The target is a J domain-containing protein from flowering plants (Mesangiospermae), and the sequence used here may be just one domain of it.

Target sequence: MGADYYKVLGVDRGAGDDDLKKAYRKLAMRWHPDKNSTNKKEAETKFKEISVAYEVARPSLSLCICCQD

Starting minibinder, 94 residues: SPPAEVDPDGREVVRFVLESRPHVFSPEQREAGERAVRGDRDAIGEFLRAVVEAAGGNPTLAQMGFLLLVVLEDQDLPEVRMYSRSFRRYILQQ

Structure prediction before any mutation:
């Protein structure tokens, strides 16, 4: 299934780096399994989904060039 | 150019981890977490290391570690550079 990672994070496709990170943080804290003990499995799945979306949509880790190679 | 100080969002996540899993960490690691909550840059790196090391075999702590790495990725911390690539790959493969 093709994924719209910006839609998963609830932001516009033009969202800047800071907005992407803030959206991720908000969703990640909401869906963390420790805050969702009655539906932990669903929360784990959701947390992974938003984490993948952020990792794909985020600006490149190339900004940390010293961490390459 | 802004100074490389602890982001309020990173401090909030550290507080979240401490409150969610108080018994995972040694007294020294908890003290580092408390100092990190107050903005101590060296302490947040020390606490990040503690979370990553505790995450082995614990999916919830691994997810907390990933969240912490994301919010700290712009802080130019040695611990972020050390763990970011391999730990992120590990967590996303789960």
């Amino acid at each position: 299934m093709g994924a719209d990672y910006y839609k998963v994070l609830g932001v516009d496709r033009g969202a800047g780096d800071d907005d992407l990170k803030k959206a991720y943080r908000k969703l990640a804290m909401r869906w963390h399994p420790d805050k969702n003990s009655t539906n932990k499995k669903e929360a784990e799945t959701k947390f992974k989904e938003i984490s993948v979306a952020y990792e794909v949509a985020r600006p490149s880790l190339s900004l940390c060039i010293c961490c390459q190679d | 150019s802004p100074p490389a100080e602890v982001d309020p969002d990173g401090r909030e996540v550290v507080r979240f981890v401490l409150e969610s899993r108080p018994h995972v960490f040694s007294p020294e690691q908890r003290e580092a977490g408390e100092r990190a909550v107050r903005g101590d840059r060296d302490a947040i790196g020390e606490f990040l290391r503690a979370v990553v090391e505790a995450a082995g075999g614990n999916p919830t702590l691994a997810q907390m570690g990933f969240l912490l790495l994301v919010v700290l990725e712009d802080q130019d911390l040695p611990e972020v550079r050390m763990y970011s690539r391999s730990f992120r790959r590990y967590i996303l493969q789960q």

The site is mostly helical. It takes in the target's stretch from Lys21 to Met29, the His32, Pro33, Asp34 and Lys35 segment, and a face running from Glu44 to Arg58. The binder meets it with helices 1, 4 and 5.

All structures and binding effects described here are computed, not measured. Each mutant is made from the best design so far, the incumbent, and compared with it. Edits always name binder residues.

## Asp9Glu/Glu12Ile

In helix 1, the binder's Asp9 and Glu12 both form salt bridges with target Arg25, and Glu12 also rests on target Met29. The predicted outcome is an essentially unchanged complex, so the starting design remains the incumbent.

Glu9 still touches Arg25 and Ile12 touches Met29, but both salt bridges are gone. Nonpolar contact with the methionine may make up for them.

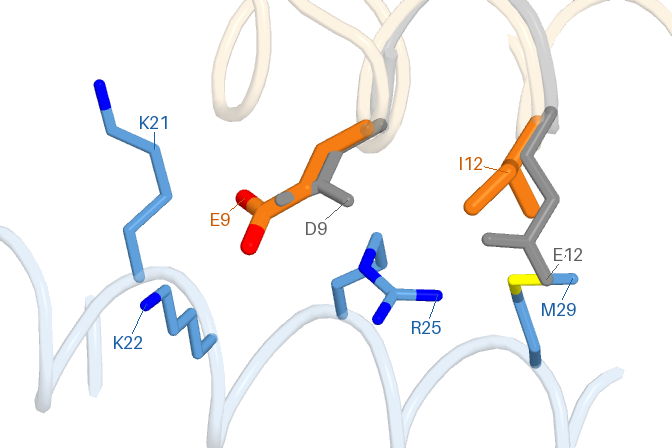
Asp9Glu/Glu12Ile near target Arg25 and Met29, with old side chains in gray, new ones in orange and target residues in blue. Each close-up shows one of several predicted models, with close polar atoms joined by dashes; the text follows the consensus of the predictions, so the two can differ.

## Gln63Arg

The binder's Gln63, in helix 4, lies against target Pro33 and Phe47. In this mutant, the modelled interaction with the target is preserved, and the incumbent stays.

Arg63 keeps Phe47, gives up Pro33 and forms a salt bridge with target Glu44. The trade seems even, perhaps because charged groups must shed water to pair.

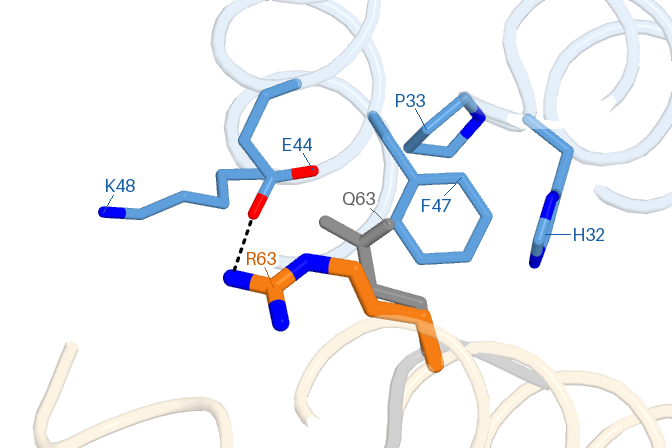
Gln63Arg near target Pro33, Glu44 and Phe47.

## Val71Trp/Asp74Gln

Further along helix 4, the binder's Val71 leans on target Arg25, and Asp74 pairs with target Lys21. One would expect this mutant to bind far more weakly than the incumbent, and it is dropped.

No reliable bound arrangement emerges. Tryptophan may be too large for the space, and glutamine cannot form a salt bridge, but either edit could be responsible.

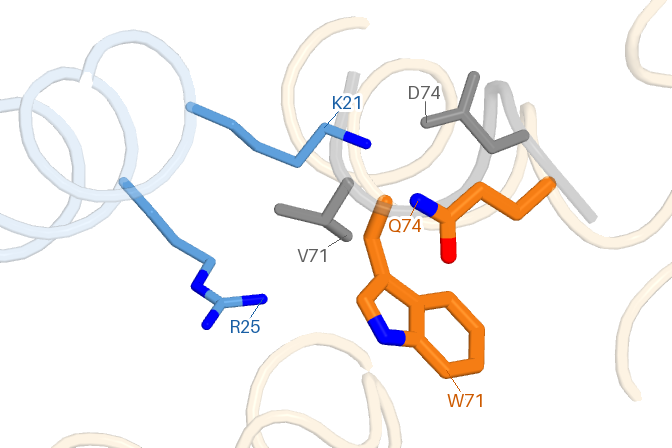
Val71Trp/Asp74Gln near target Lys21 and Arg25.

## Ser20Val/Ile91Leu

The binder's Ser20, in helix 1, touches target Asp34, while Ile91 in helix 5 has no lasting contact. The mutant's predicted affinity is higher than the incumbent's, and both edits are carried forward.

Val20 reaches target Lys35 as well as Asp34, plausibly covering the carbon portion of the lysine. Leu91 makes no lasting contact in this model, so the contacts point toward valine, though neither edit is tried alone.

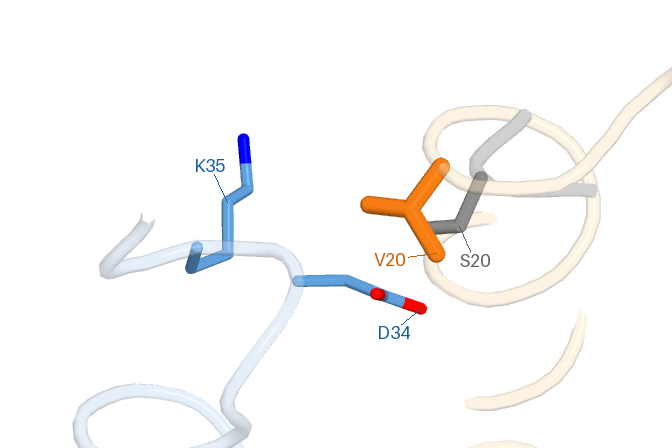
Ser20Val near target Asp34 and Lys35.

## Val70Trp/Leu92Glu

The binder's Val70, in helix 4, sits against target Tyr24 and Tyr54. Leu92, in helix 5, meets target Lys48, Ser51 and Val52. The computed association is far weaker than in the incumbent, and the mutant is discarded.

It cannot be placed on the target with confidence. A bulky ring may crowd the tyrosines, or a carboxylate may be costly where leucine covers a valine.

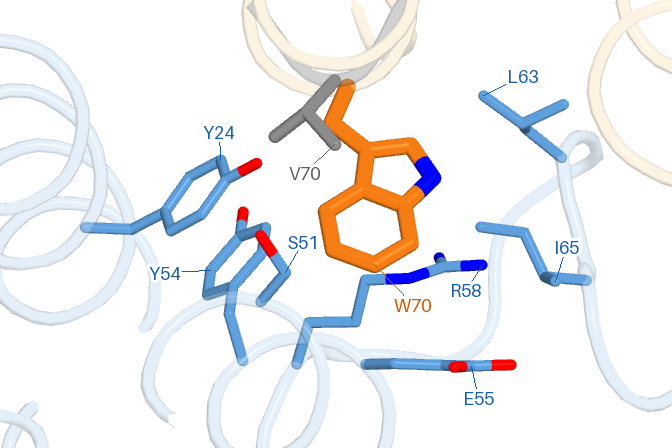
Val70Trp near target Tyr24 and Tyr54.

## Phe16Ile/Leu67Asp

In helix 1, the binder's Phe16 spans target Met29, His32 and Lys35. In helix 4, Leu67 nestles against target Tyr24 and Ala28. This mutant is predicted to be a far weaker binder than the incumbent, and it is set aside.

The model finds no convincing complex. Burying aspartate against a largely nonpolar patch is a likely cause, although the lost aromatic ring could also matter.

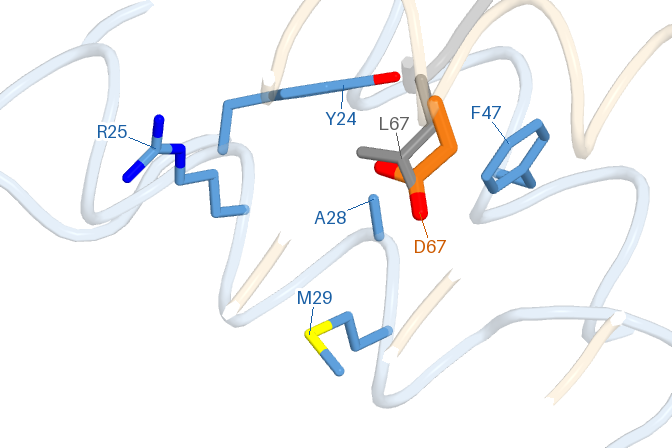
Leu67Asp near target Tyr24, Arg25 and Ala28.

## Phe66Ala/Leu92Met

The binder's Phe66, in helix 4, contacts target Tyr24, Ser51 and Glu55, and Leu92 contacts target Lys48, Ser51 and Val52. The predicted outcome is a destabilized complex, so the incumbent stands.

Ala66 no longer holds on to the target. Met92 touches the three residues that Phe66 has left, but a flexible chain is probably a poor substitute for a broad ring. The two effects cannot be separated.

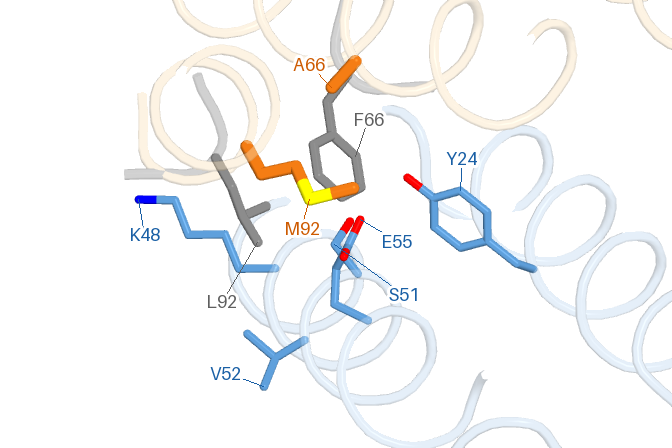
Phe66Ala/Leu92Met near target Tyr24, Ser51, Val52 and Glu55.

## Asp9Glu/Glu12Met

The binder's Asp9 and Glu12 both pair with target Arg25, with Glu12 also lying on target Met29. In this mutant, the modelled interaction is weakened, and the edits are not kept.

Glu9 retains the salt bridge, but Met12 only grazes Arg25 and Met29. The earlier Ile12 mutant keeps Met29 and holds level without either bridge, which suggests that packing at binder position 12 matters more than charge. The two mutants come from different incumbents, so the comparison is imperfect.

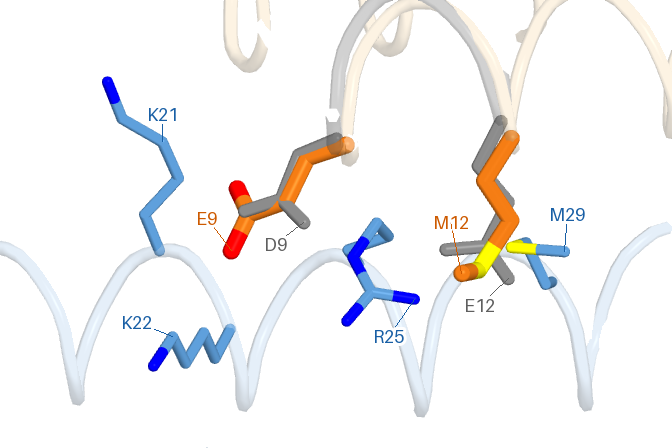
Asp9Glu/Glu12Met near target Arg25 and Met29.

## Thr60Ile/Gln63His/Phe66Tyr

All three positions lie in the binder's helix 4. Thr60 touches target His32, with a hydrogen bond involving the backbone. Gln63 meets target Pro33 and Phe47, and Phe66 meets target Tyr24, Ser51 and Glu55. One would expect this mutant to bind more tightly, and it becomes the incumbent.

Ile60 loses the hydrogen bond but spreads over target His32, Pro33, Glu44 and Phe47. His63 lies along target Phe47, Lys48 and Ser51. Tyr66 keeps the old ring contacts, adds target Tyr54 and hydrogen-bonds to Glu55. Broader packing and a well-placed hydroxyl could both help, and no single edit can take the credit.

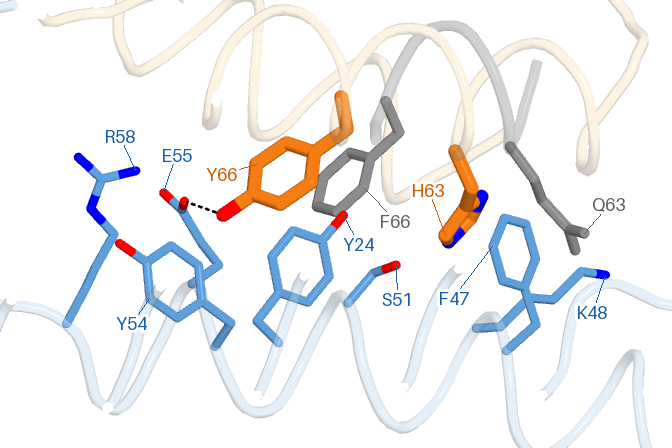
Gln63His/Phe66Tyr near target Tyr24, Phe47, Ser51, Tyr54 and Glu55.

## Met64Thr

The binder's Met64, in helix 4, rests on target His32 and Phe47. The mutant's affinity appears higher than the incumbent's in the prediction, so Thr64 is carried forward.

Threonine hydrogen-bonds to His32. Elsewhere, binder His63 gains a hydrogen bond to target Ser51, and binder Arg88 a salt bridge to target Glu55, while Ile60 loses some packing. This lone edit earns the credit, perhaps because a compact polar side chain suits the histidine and lets the helix settle.

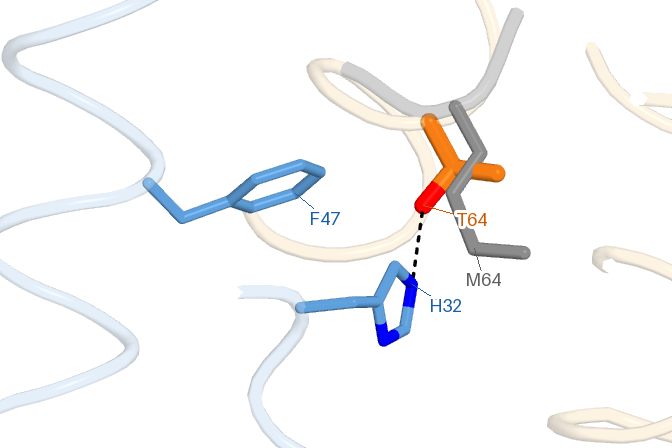
Met64Thr near target His32 and Phe47.

## Phe16Tyr/Leu91Met

The binder's Phe16 covers target Met29, His32 and Lys35, and Leu91 now touches target Glu55. The computed association is about as strong as in the incumbent, which is retained.

Both new side chains keep these contacts, and Tyr16 adds a hydrogen bond to the backbone of Met29. That bond may simply replace one with water.

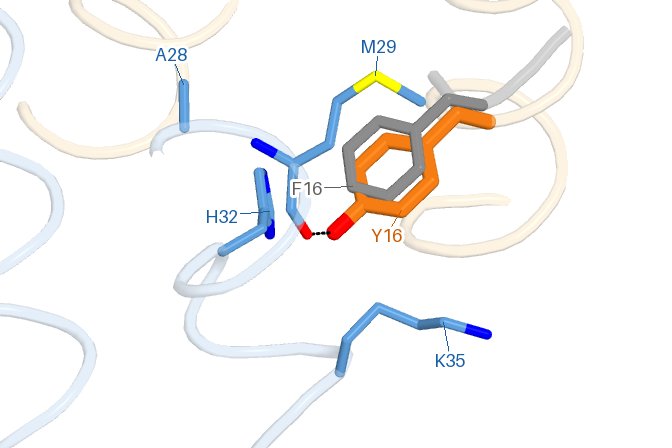
Phe16Tyr near target Met29, His32 and Lys35.

## Val13Ala/Val20Leu

In helix 1, the binder's Val13 touches target Arg25, and Val20 touches target His32, Asp34 and Lys35. This mutant is predicted to be no different from the incumbent in binding, and it is not adopted.

Ala13 loses Arg25 and only brushes target Met29, while Leu20 keeps all of valine's partners. Both positions seem tolerant of a change in size, unless the effects cancel.

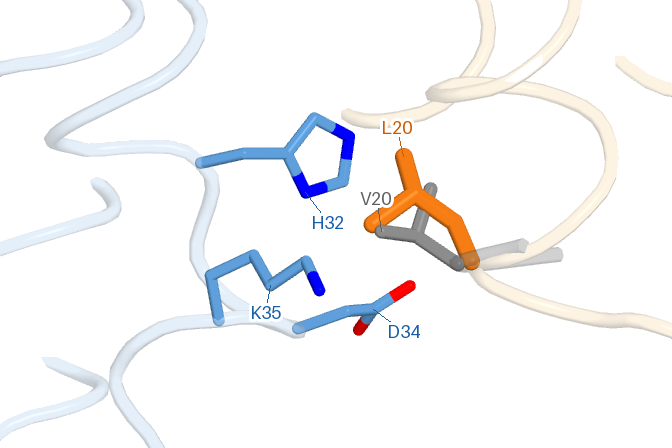
Val20Leu near target His32, Asp34 and Lys35.

## Glu73Gly/Arg81Asn

The binder's Glu73, in helix 4, forms salt bridges with target Lys21 and Arg58. Arg81, in helix 5, has no persistent partner on the target. The predicted outcome leaves the complex much as it is, and the incumbent stays.

Gly73 loses both bridges, and Asn81 only skims target Leu63. These charge pairs probably contribute little, as is common where water competes for them.

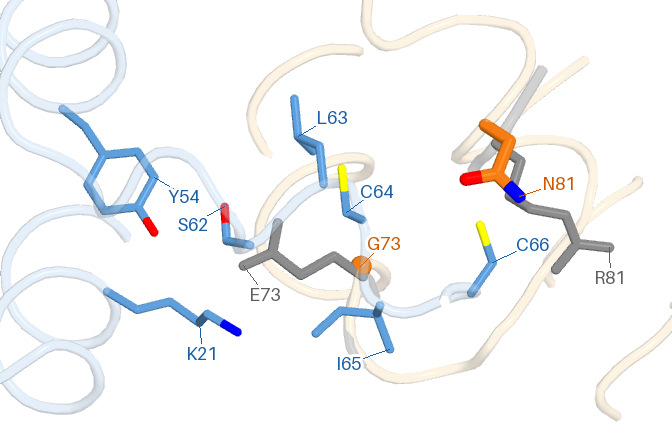
Glu73Gly/Arg81Asn near target Lys21, Tyr54 and Leu63.

## Glu46Arg/Pro59Glu

The binder's Glu46, in helix 3, has no regular contact with the target, while Pro59 in helix 4 touches target Lys48. In this mutant, the modelled interaction is strengthened, and both edits join the incumbent.

Glu59 keeps the Lys48 contact and adds a salt bridge. Binder Ile60 regains target Phe47, and binder Leu91 and Gln94 reach target Val52. The new charge pair is a plausible explanation, but an indirect effect of Arg46, which stays off the interface, cannot be excluded.

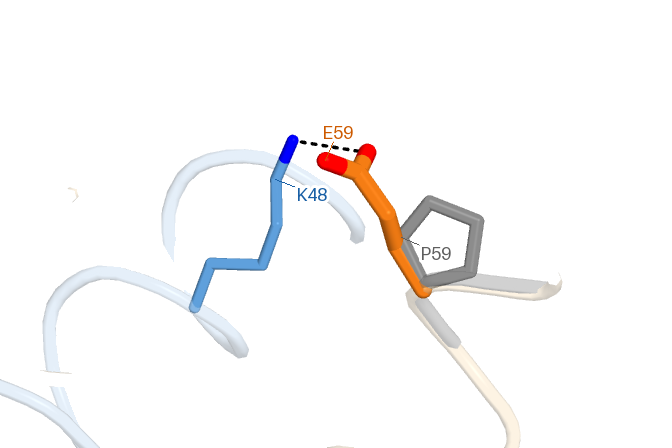
Pro59Glu near target Lys48.

## His63Asn/Thr64Ser/Val71Ala

In helix 4, the binder's His63 lies on target Phe47 and Lys48 and hydrogen-bonds to target Ser51. Thr64 hydrogen-bonds to target His32, and Val71 meets target Arg25. One would expect this mutant to bind far more weakly, and the incumbent is kept.

No dependable bound structure results. Every edit shrinks a side chain, so the combined loss of packing may be too great. Serine retains a hydroxyl, but that does not preserve the complex here.

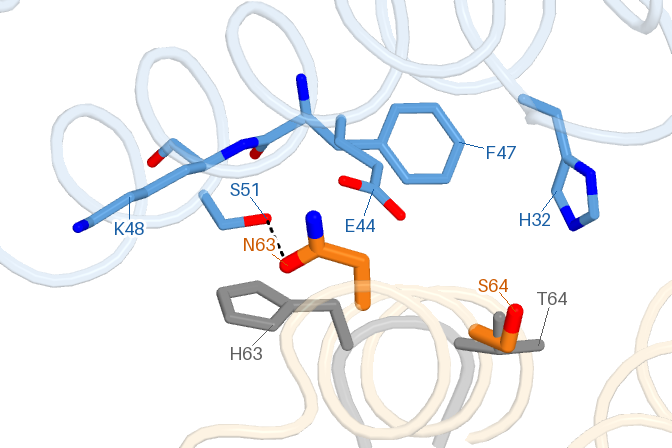
His63Asn/Thr64Ser near target His32, Phe47, Lys48 and Ser51.

## Leu69Phe/Val80Thr

Neither the binder's Leu69 in helix 4 nor Val80 in helix 5 touches the target consistently. The mutant's predicted affinity is about the same as the incumbent's, so neither edit is kept.

Phe69 just grazes target Arg58, and Thr80 stays clear. Both are probably too peripheral to matter much.

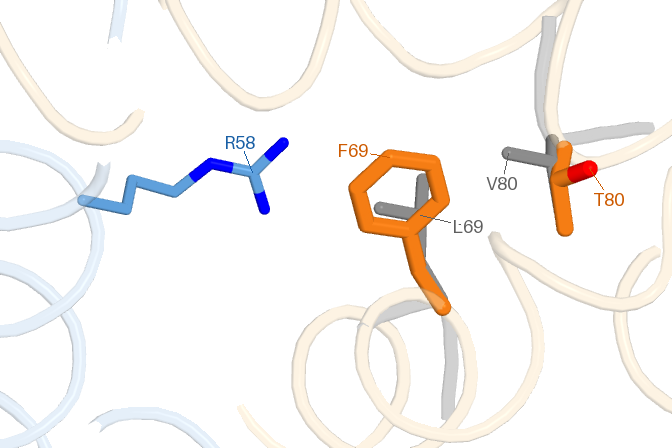
Leu69Phe/Val80Thr, with target Arg58.

## Arg21Gln/Asp42Glu

The binder's Arg21, in a loop, forms a salt bridge with target Asp34, while Asp42 in helix 3 has no lasting target contact. The computed association is as strong as in the incumbent, which remains in place.

Gln21 hydrogen-bonds to Asp34, and Glu42 stays off the interface. A neutral donor seems to serve about as well as a positive charge here.

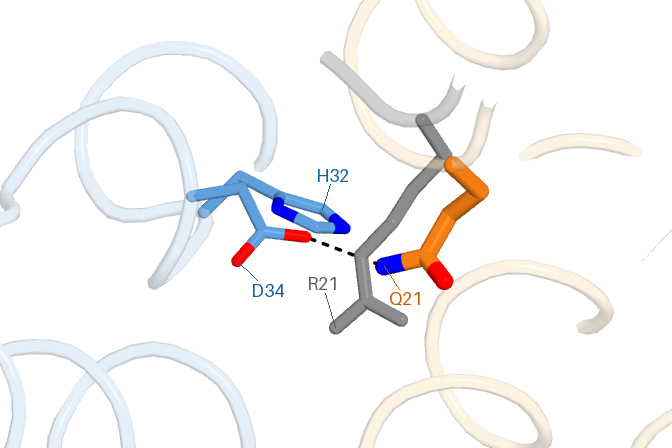
Arg21Gln near target His32 and Asp34.

## The final design and what the target wants

The best design overall is the Glu46Arg/Pro59Glu mutant, which also carries Ser20Val/Ile91Leu, Thr60Ile/Gln63His/Phe66Tyr and Met64Thr. It is predicted to bind far better than the starting design, and its interface is modelled with confidence.

Final sequence: SPPAEVDPDGREVVRFVLEVRPHVFSPEQREAGERAVRGDRDAIGRFLRAVVEAAGGNEILAHTGYLLLVVLEDQDLPEVRMYSRSFRRYLLQQ

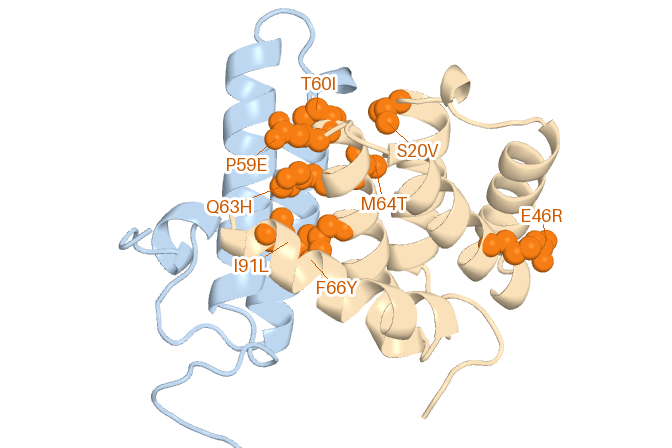
The final complex, with the target in pale blue, the binder in pale orange and the side chains that differ from the start as orange spheres.

The predictions favor a closely fitted helix 4 as the binder's core. An aromatic residue at binder position 66, leucine at 67 and valine at 70 gather around target Tyr24, with valine at 71 against target Arg25. Isoleucine at 60 and histidine at 63 cover target Phe47. Polar groups are favored where they have a partner: binder Thr64 with target His32, Tyr66 with target Glu55, His63 with target Ser51, and Glu59 with target Lys48. Of these, only Thr64 is tested alone.

On the flanks, the predictions favor an aromatic ring at binder position 16, valine or leucine at 20, and a side chain at 12 that stays on target Met29. Leucine or methionine serves at 91, near target Glu55. The salt bridges from binder positions 9, 12, 21 and 73 appear replaceable.

The predictions argue against tryptophan at binder positions 70 or 71, acidic residues at 67 or 92, removing the ring at 66, and shrinking 63, 64 and 71 together. Each warning comes from combined edits, so it is firmer for the combination than for any one position.